Review of a minibinder against the toxin RelE

The target is RelE, the toxin of a bacterial addiction module. The binding site covers part of its beta sheet, an adjoining loop and its C-terminal tail.

Target sequence: MAWKVEYKQGVLKDVSGLDRQVQRRLKKFIEELSQQDDPRLKGKALRGAERLWRYRVDDYRIVCEILDQTITIYVIRIGHRKDIYL

Starting binder, 94 residues: MFNLKVKKDGYSYSITKQETPNLYAAIIKDKDGNLVGDFLLVLKFGEKDGKPSVVVMEAIRIKAKDDKLANKLLKEAVKLFAKKNNLILLPSKQ

The two are predicted to dock like this:
């Protein structure tokens, strides 16, 4: 069963500012993710944040809510990530 | 409600709670209002020796002008957040 993908306001605008090759890789990953029976299996839960999951595509992170009741992957943010040590 | 909005040493720091529990947005700008760093933080609040505490469980850089500078300023923002809100800042677990 395919999951519906929805984007929080501003996400697609942020993506449009990225290099075209990066945009293509991100869109392909999200489409493949939506075809999974359980999209959580390809990502990691954000520790301490209920229902948030993160995925890596090269140097980018995709942060989503996974909504079982509506079978929806709700993309919260897509951002460039490097290791941050606080 | 814990938050941060402060100007220090030519930067403005904002840490604000988002709709999702424990999720915070950290925004850092220079004196001209240009974005220096945009981060998502997952914060966990607790107690240490009977005093309220905070720890950064996750930090994700969304956008930054200079990654190294932005990370350095995020460390400062988190310290300022804890100080303003009278929280003991615990070592990060990420």
């Amino acid at each position: 069963m395919a999951w519906k993908v929805e984007y929080k306001q501003g996400v697609l605008k942020d993506v449009s500012g990225l290099d075209r090759q990066v945009q293509r890789r991100l869109k392909k990953f999200i489409e493949e993710l939506s075809q999974q029976d359980d999209p959580r299996l390809k990502g990691k839960a954000l520790r301490g944040a209920e229902r948030l999951w993160r995925y890596r595509v090269d140097d980018y992170r995709i942060v989503c809510e996974i909504l079982d009741q509506t079978i929806t992957i709700y993309v919260i943010r897509i951002g460039h990530r490097k290791d941050i040590y606080l | 409600m814990f938050n941060l909005k402060v100007k220090k040493d030519g930067y403005s720091y904002s840490i604000t709670k988002q709709e999702t529990p424990n999720l915070y947005a950290a925004i850092i700008k220079d004196k001209d209002g240009n974005l220096v760093g945009d981060f998502l933080l997952v914060l966990k609040f607790g107690e240490k020796d009977g005093k309220p505490s905070v720890v950064v469980m996750e930090a994700i850089r969304i956008k930054a002008k200079d990654d190294k500078l932005a990370n350095k300023l995020l460390k400062e923002a988190v310290k300022l957040f804890a100080k303003k809100n009278n929280l003991i800042l615990l070592p990060s677990k990420q």

The site mixes hydrophobic residues, including Leu46, Leu52, Val63 and Ile84, with basic ones such as Arg47, Arg54, Arg77 and Arg81. The starting binder meets it mainly through three strands, with further contacts from loops and a helix. All structures and effects on binding described here are computed predictions, not laboratory measurements.

Candidate 1. Four binder substitutions come together: leucine 40 to phenylalanine, isoleucine 62 to valine, aspartate 67 to glutamate and leucine 74 to methionine. Predicted affinity is lower than for the starting design, which is retained. Originally, binder Leu40 rests against target Val63 and Arg77, Ile62 against target Arg77, and Leu74 against target Leu86, while Asp67 grazes target His80. The variant cannot be placed reliably, so no single substitution can be blamed.

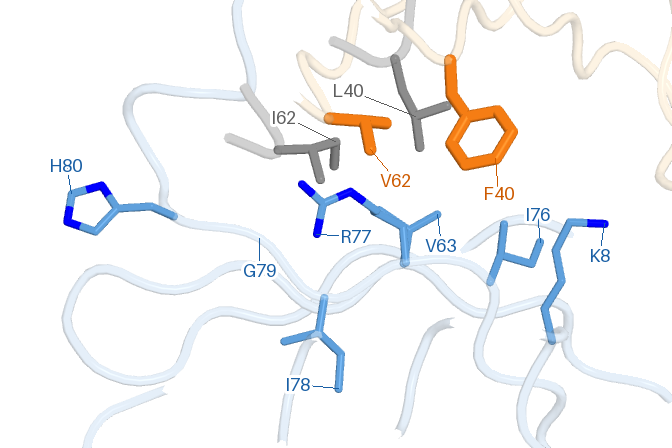
Isoleucine 62 to valine and leucine 40 to phenylalanine, with old side chains gray, new ones orange, and target residues including Val63 and Arg77 blue. Here and below, any dashes link polar atoms that lie close in one sampled model; the description keeps to bonds found in a majority of the models.

Candidate 2. This combines leucine 23 to tyrosine, phenylalanine 39 to leucine, arginine 61 to aspartate and isoleucine 62 to valine. The set is expected to hurt binding and is dropped. It alters the binder's contacts with target Leu52, Ile84 and Arg77 at once, along with Arg61, which only brushes the target's tail. The new binding geometry is uncertain, leaving the cause unresolved.

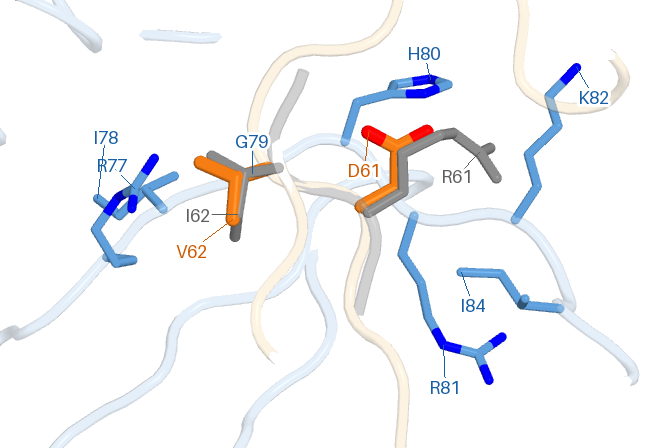
Isoleucine 62 to valine and arginine 61 to aspartate, overlaid on the earlier pose near target Arg77, Arg81 and Ile84.

Candidate 3. Changing threonine 20 to histidine, in a binder loop, raises predicted affinity and gives the best design so far. Histidine stays against target Leu52 but gives up threonine's hydrogen bond to target Glu65. Elsewhere, binder Glu58 gains a hydrogen bond to the backbone of target Arg47, while binder Asn22 loses one to target Gly48. The benefit may come from a small reseating of the binder.

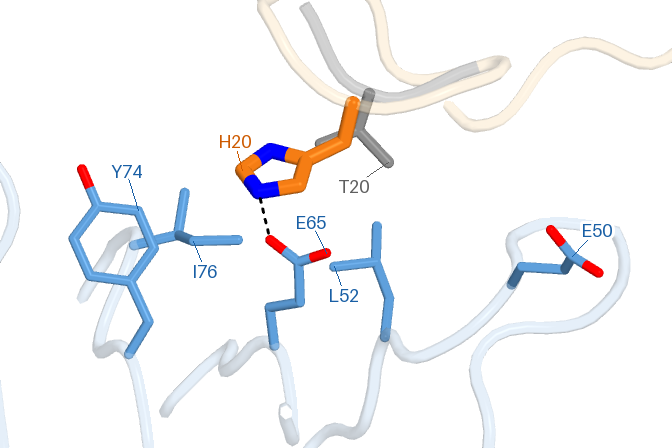
Threonine 20 to histidine, with target Glu50, Leu52 and Glu65.

Candidate 4. Isoleucine 60 to alanine, in a strand, is expected to make a weaker binder, so isoleucine stays. It contacts target Leu46, whereas alanine has no consistent partner. The hydrogen bond from binder Glu58 also disappears, as do contacts with target Gly79 and Ile84. The larger side chain probably helps seat the whole strand.

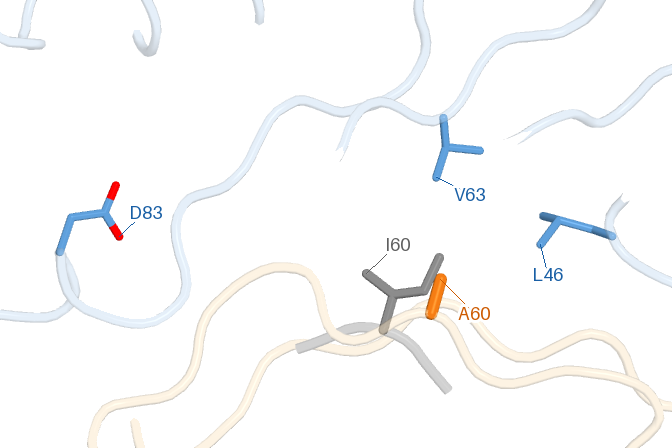
Isoleucine 60 to alanine, with target Leu46, Val63 and Asp83.

Candidate 5. With leucine 23 to tryptophan, predicted affinity is far lower, and the substitution is discarded. Leucine projects from a binder strand onto target Leu52, but the tryptophan variant finds no dependable placement. Its large indole ring may not fit the available space.

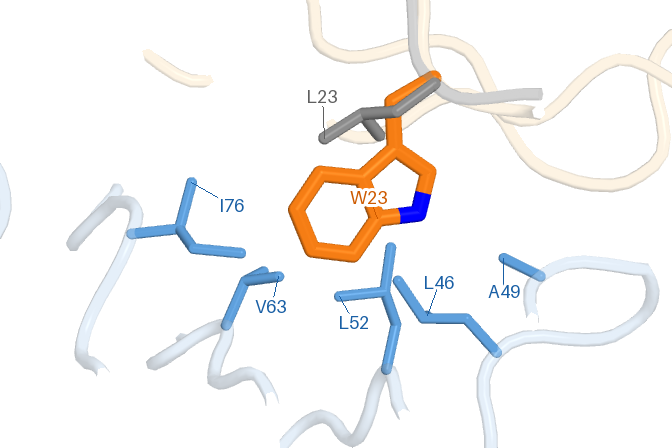
Leucine 23 to tryptophan, overlaid on the earlier pose near target Ala49, Leu52 and Ile76.

Candidate 6. Arginine 61 to glutamine, in a strand, is expected to help and is carried forward. The binder's arginine lies against target Arg81 and Ile84, bringing two positive charges close together. Neutral glutamine keeps the Ile84 contact, so relief of charge repulsion is a likely explanation.

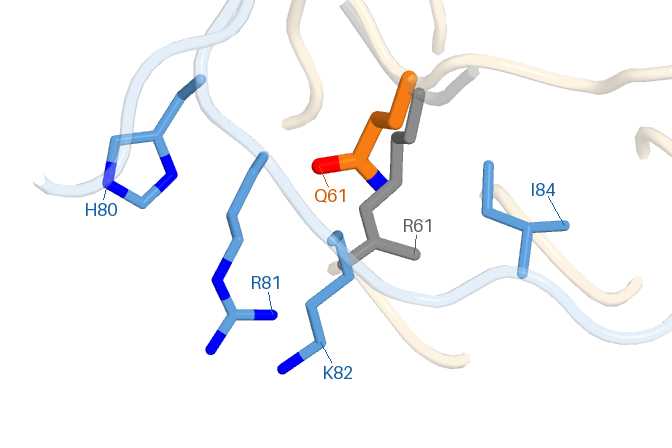
Arginine 61 to glutamine, with target Arg81, Lys82 and Ile84.

Candidate 7. Glutamine 94 to asparagine, at the binder's C-terminus, leaves predicted affinity about the same. The shorter amide exchanges contact with target Tyr85 for a hydrogen bond to the backbone of target Ile84. The trade appears even, and glutamine remains.

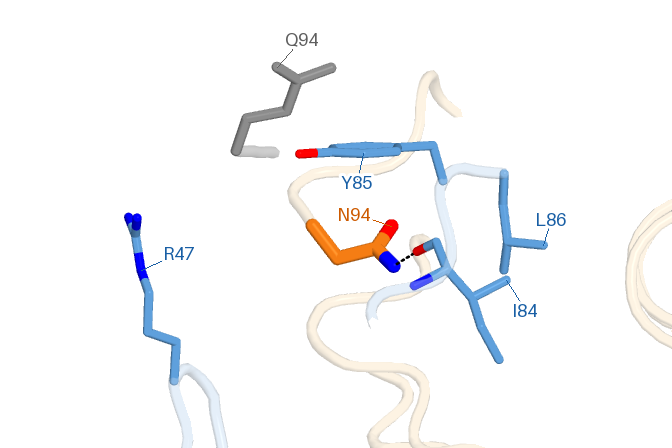
Glutamine 94 to asparagine, with target Ile84, Tyr85 and Leu86.

Candidate 8. A much weaker binder is expected from glutamate 58 to isoleucine, which is not kept. Both strand residues touch target Leu46 and Arg47, but only glutamate forms salt bridges with target Arg47 and Arg54 and a hydrogen bond to the Arg47 backbone. Neighboring binder Met57 also loses its backbone hydrogen bond to that arginine. Hydrophobic contact apparently cannot replace this polar network.

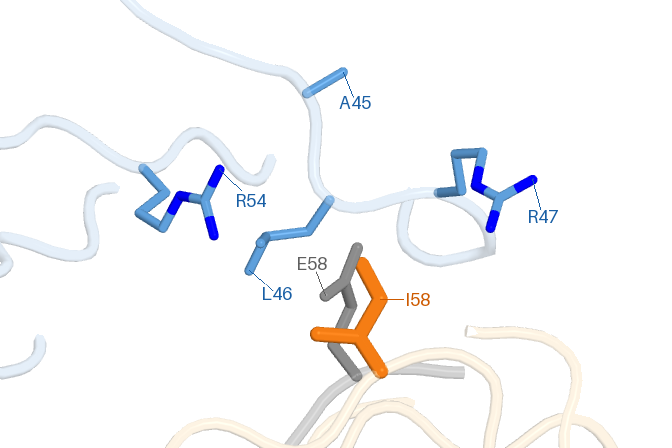
Glutamate 58 to isoleucine, with target Leu46, Arg47 and Arg54.

Candidate 9. Leucine 23 to valine lowers predicted affinity, and the best design so far stands. Leucine reaches target Leu52 and Ile76, while valine only skims target Ala49 and Leu52. Binder Leu40 also loses target Val63, although binder Asn22 regains its hydrogen bond. Taken with the tryptophan result, this suggests a space suited to a medium-sized side chain.

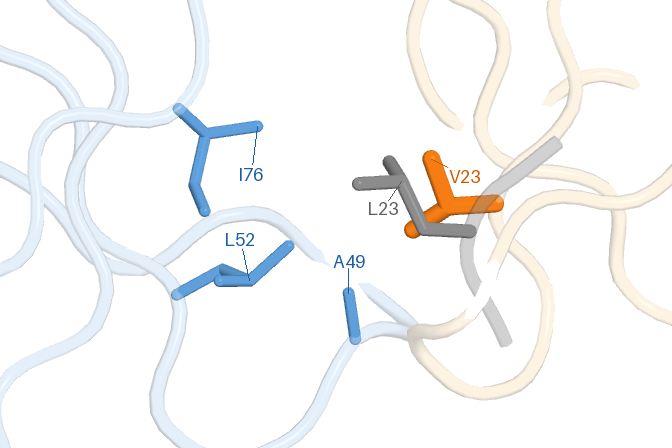
Leucine 23 to valine, with target Ala49, Leu52 and Ile76.

Candidate 10. Glutamine 61 to proline is expected to give a stronger binder and is adopted. Proline touches target Arg81 and Asp83 as well as Ile84. Binder Ile60 now reaches target Val63, and target Arg81 gains a contact with binder Ala64 and a hydrogen bond with binder Asn71. Proline often disrupts strands, but here its ring may hold the backbone in a shape that suits the target's tail.

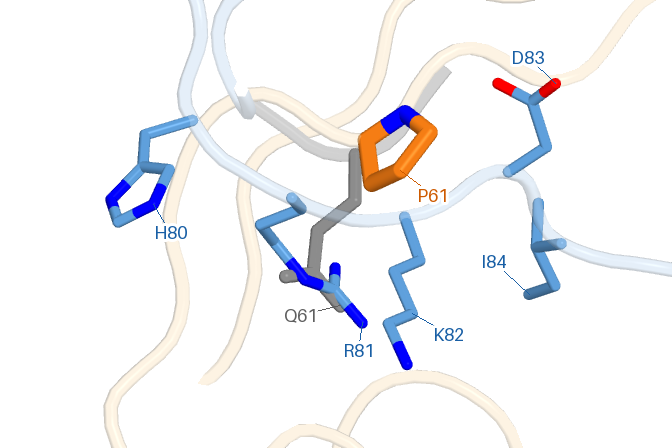
Glutamine 61 to proline, with target Arg81, Asp83 and Ile84.

Candidate 11. Predicted affinity is lower with aspartate 38 to glutamine, so this strand position stays unchanged. Aspartate forms a salt bridge with target Arg77, which glutamine hardly contacts. Losing the charge pair is the probable cost.

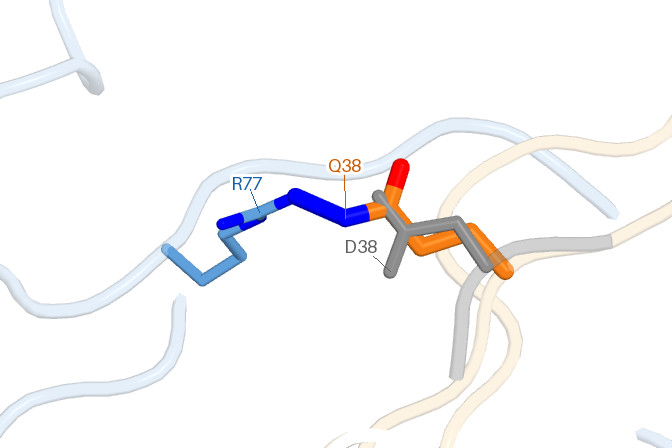
Aspartate 38 to glutamine, with target Arg77.

Candidate 12. Histidine 20 to arginine is expected to hurt and is set aside. Histidine sits against target Ala49 and Leu52 and hydrogen bonds to the backbone of target Glu50. Arginine instead reaches target Tyr74 and Glu65, forming a salt bridge with the latter. Binder Asn22 recovers its hydrogen bond, but contacts with target Asp83, Tyr85 and Leu86 vanish. The new charge pair seemingly does not repay the lost fit.

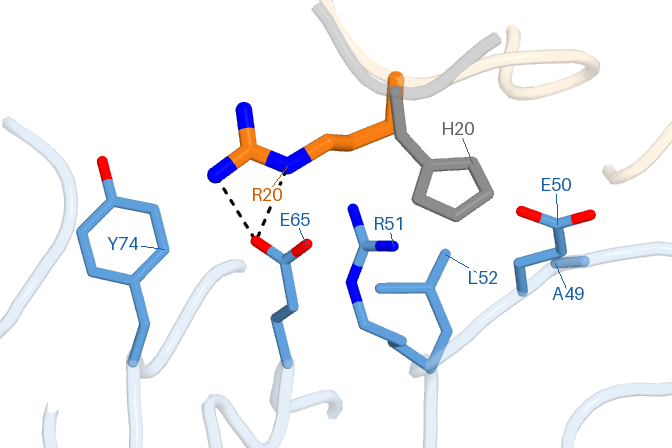
Histidine 20 to arginine, with target Glu50, Leu52, Glu65 and Tyr74.

Candidate 13. Proline 61 to asparagine gives lower predicted affinity, and proline is retained. Asparagine touches only target Arg81, and the contacts that binder Ile60, Ala64 and Asn71 gained with proline disappear. This reversal supports the idea that proline organizes its surroundings.

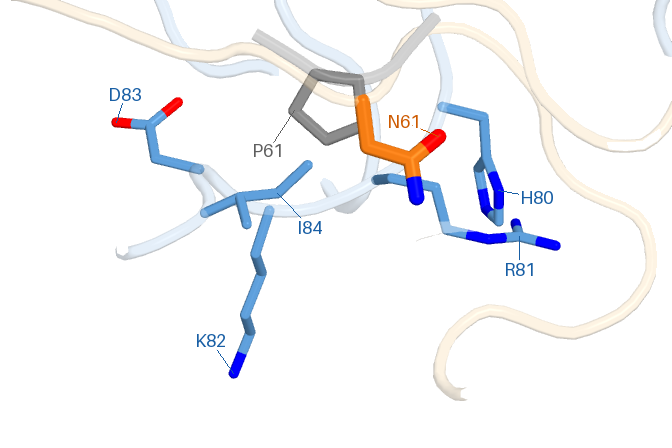
Proline 61 to asparagine, with target Arg81, Asp83 and Ile84.

Candidate 14. Aspartate 38 to asparagine is expected to weaken binding and is not adopted. The salt bridge with target Arg77 is lost, along with contacts elsewhere to target Asp83 and Tyr85. Because asparagine is nearly the size of aspartate, charge is the likeliest reason that both amides fall short here.

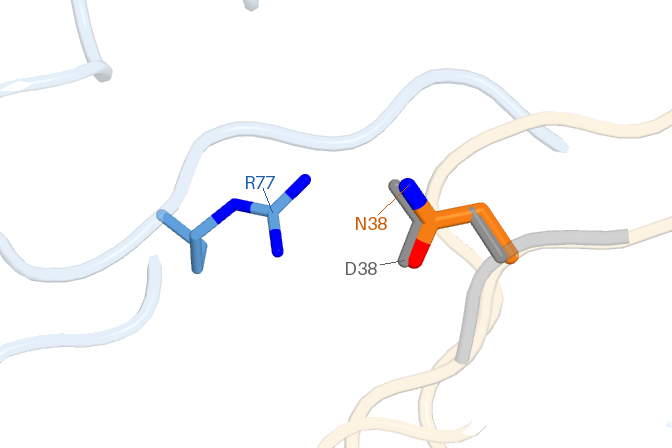
Aspartate 38 to asparagine, with target Arg77.

Candidate 15. The substitutions are asparagine 22 to alanine, leucine 41 to isoleucine, alanine 64 to serine and aspartate 67 to alanine. Predicted affinity is higher, and all four enter the best design so far. In a binder loop, Ala22 settles against target Ala49, where asparagine only grazed target Gly48. In the binder's strands, position 41 has no consistent partner either way, and position 64 trades contact with target Arg81 for a faint one with Asp83. In the binder's helix, Ala67 gives up a salt bridge to target Arg81, and Asn71 loses its hydrogen bond there. These changes are mostly losses and do not explain the gain, nor can any one substitution be credited.

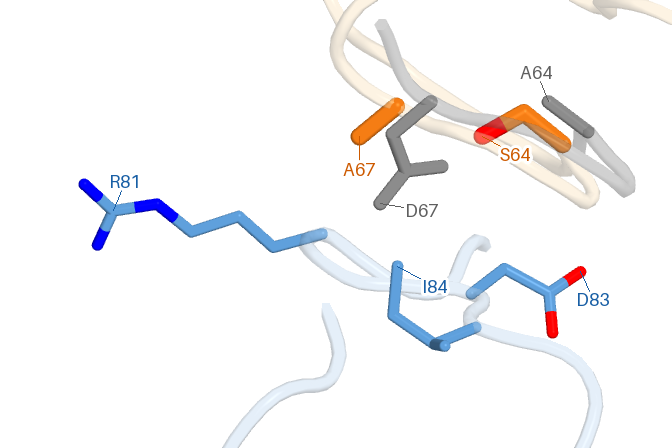
Aspartate 67 to alanine and alanine 64 to serine, with target Arg81, Asp83 and Ile84.

Candidate 16. Asparagine 85 to histidine, in the binder's helix, makes no appreciable difference to predicted affinity, and asparagine stays. Neither side chain maintains contact with the target, which is consistent with the result.

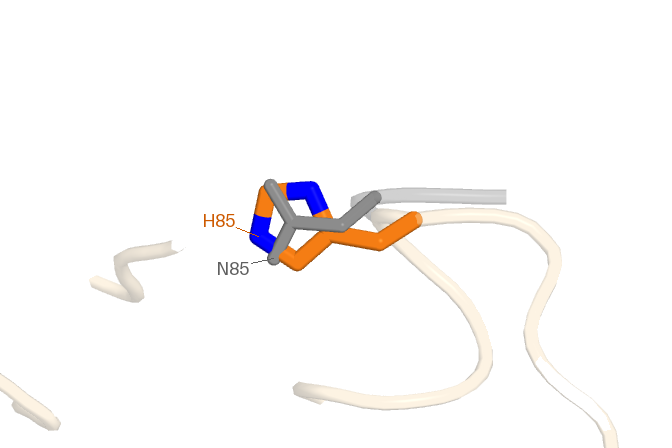
Asparagine 85 to histidine, with no target residue close enough to draw.

The best design overall is candidate 15, with predicted affinity far higher than at the start and a confidently modelled interface. It carries His20, Ala22, Ile41, Pro61, Ser64 and Ala67.

Final binder: MFNLKVKKDGYSYSITKQEHPALYAAIIKDKDGNLVGDFLIVLKFGEKDGKPSVVVMEAIPIKSKDAKLANKLLKEAVKLFAKKNNLILLPSKQ

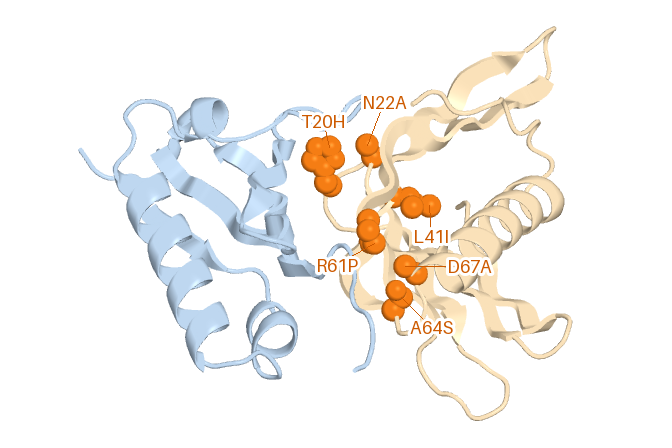
The final complex, with the target pale blue, the binder pale orange and side chains that differ from the start as orange spheres.

The predictions favor a binder that pairs acidic side chains with the target's arginines: Asp38 with target Arg77, and Glu58 with target Arg47 and Arg54. The neutral replacements tried are all expected to hurt, especially isoleucine at binder position 58. Not every salt bridge is equally useful, however, since the one to target Glu65 accompanies lower predicted affinity and the final design does without the one to target Arg81.

Hydrophobic contacts appear to need the appropriate size. Binder Leu23 fits target Leu52 and Ile76, where valine seems too short and tryptophan too bulky. Binder Ile60 covers target Leu46 and Val63 and is preferred to alanine. Binder Leu40, Val42, Met57 and Ile62 extend the interface, the last two with backbone hydrogen bonds, although none is tested alone.

At the edges, the predictions favor histidine over threonine or arginine at binder position 20, and proline over the neutral amides at binder position 61. They argue against placing a positive charge beside target Arg81, shrinking the central hydrophobic side chains, or neutralizing binder Asp38 or Glu58.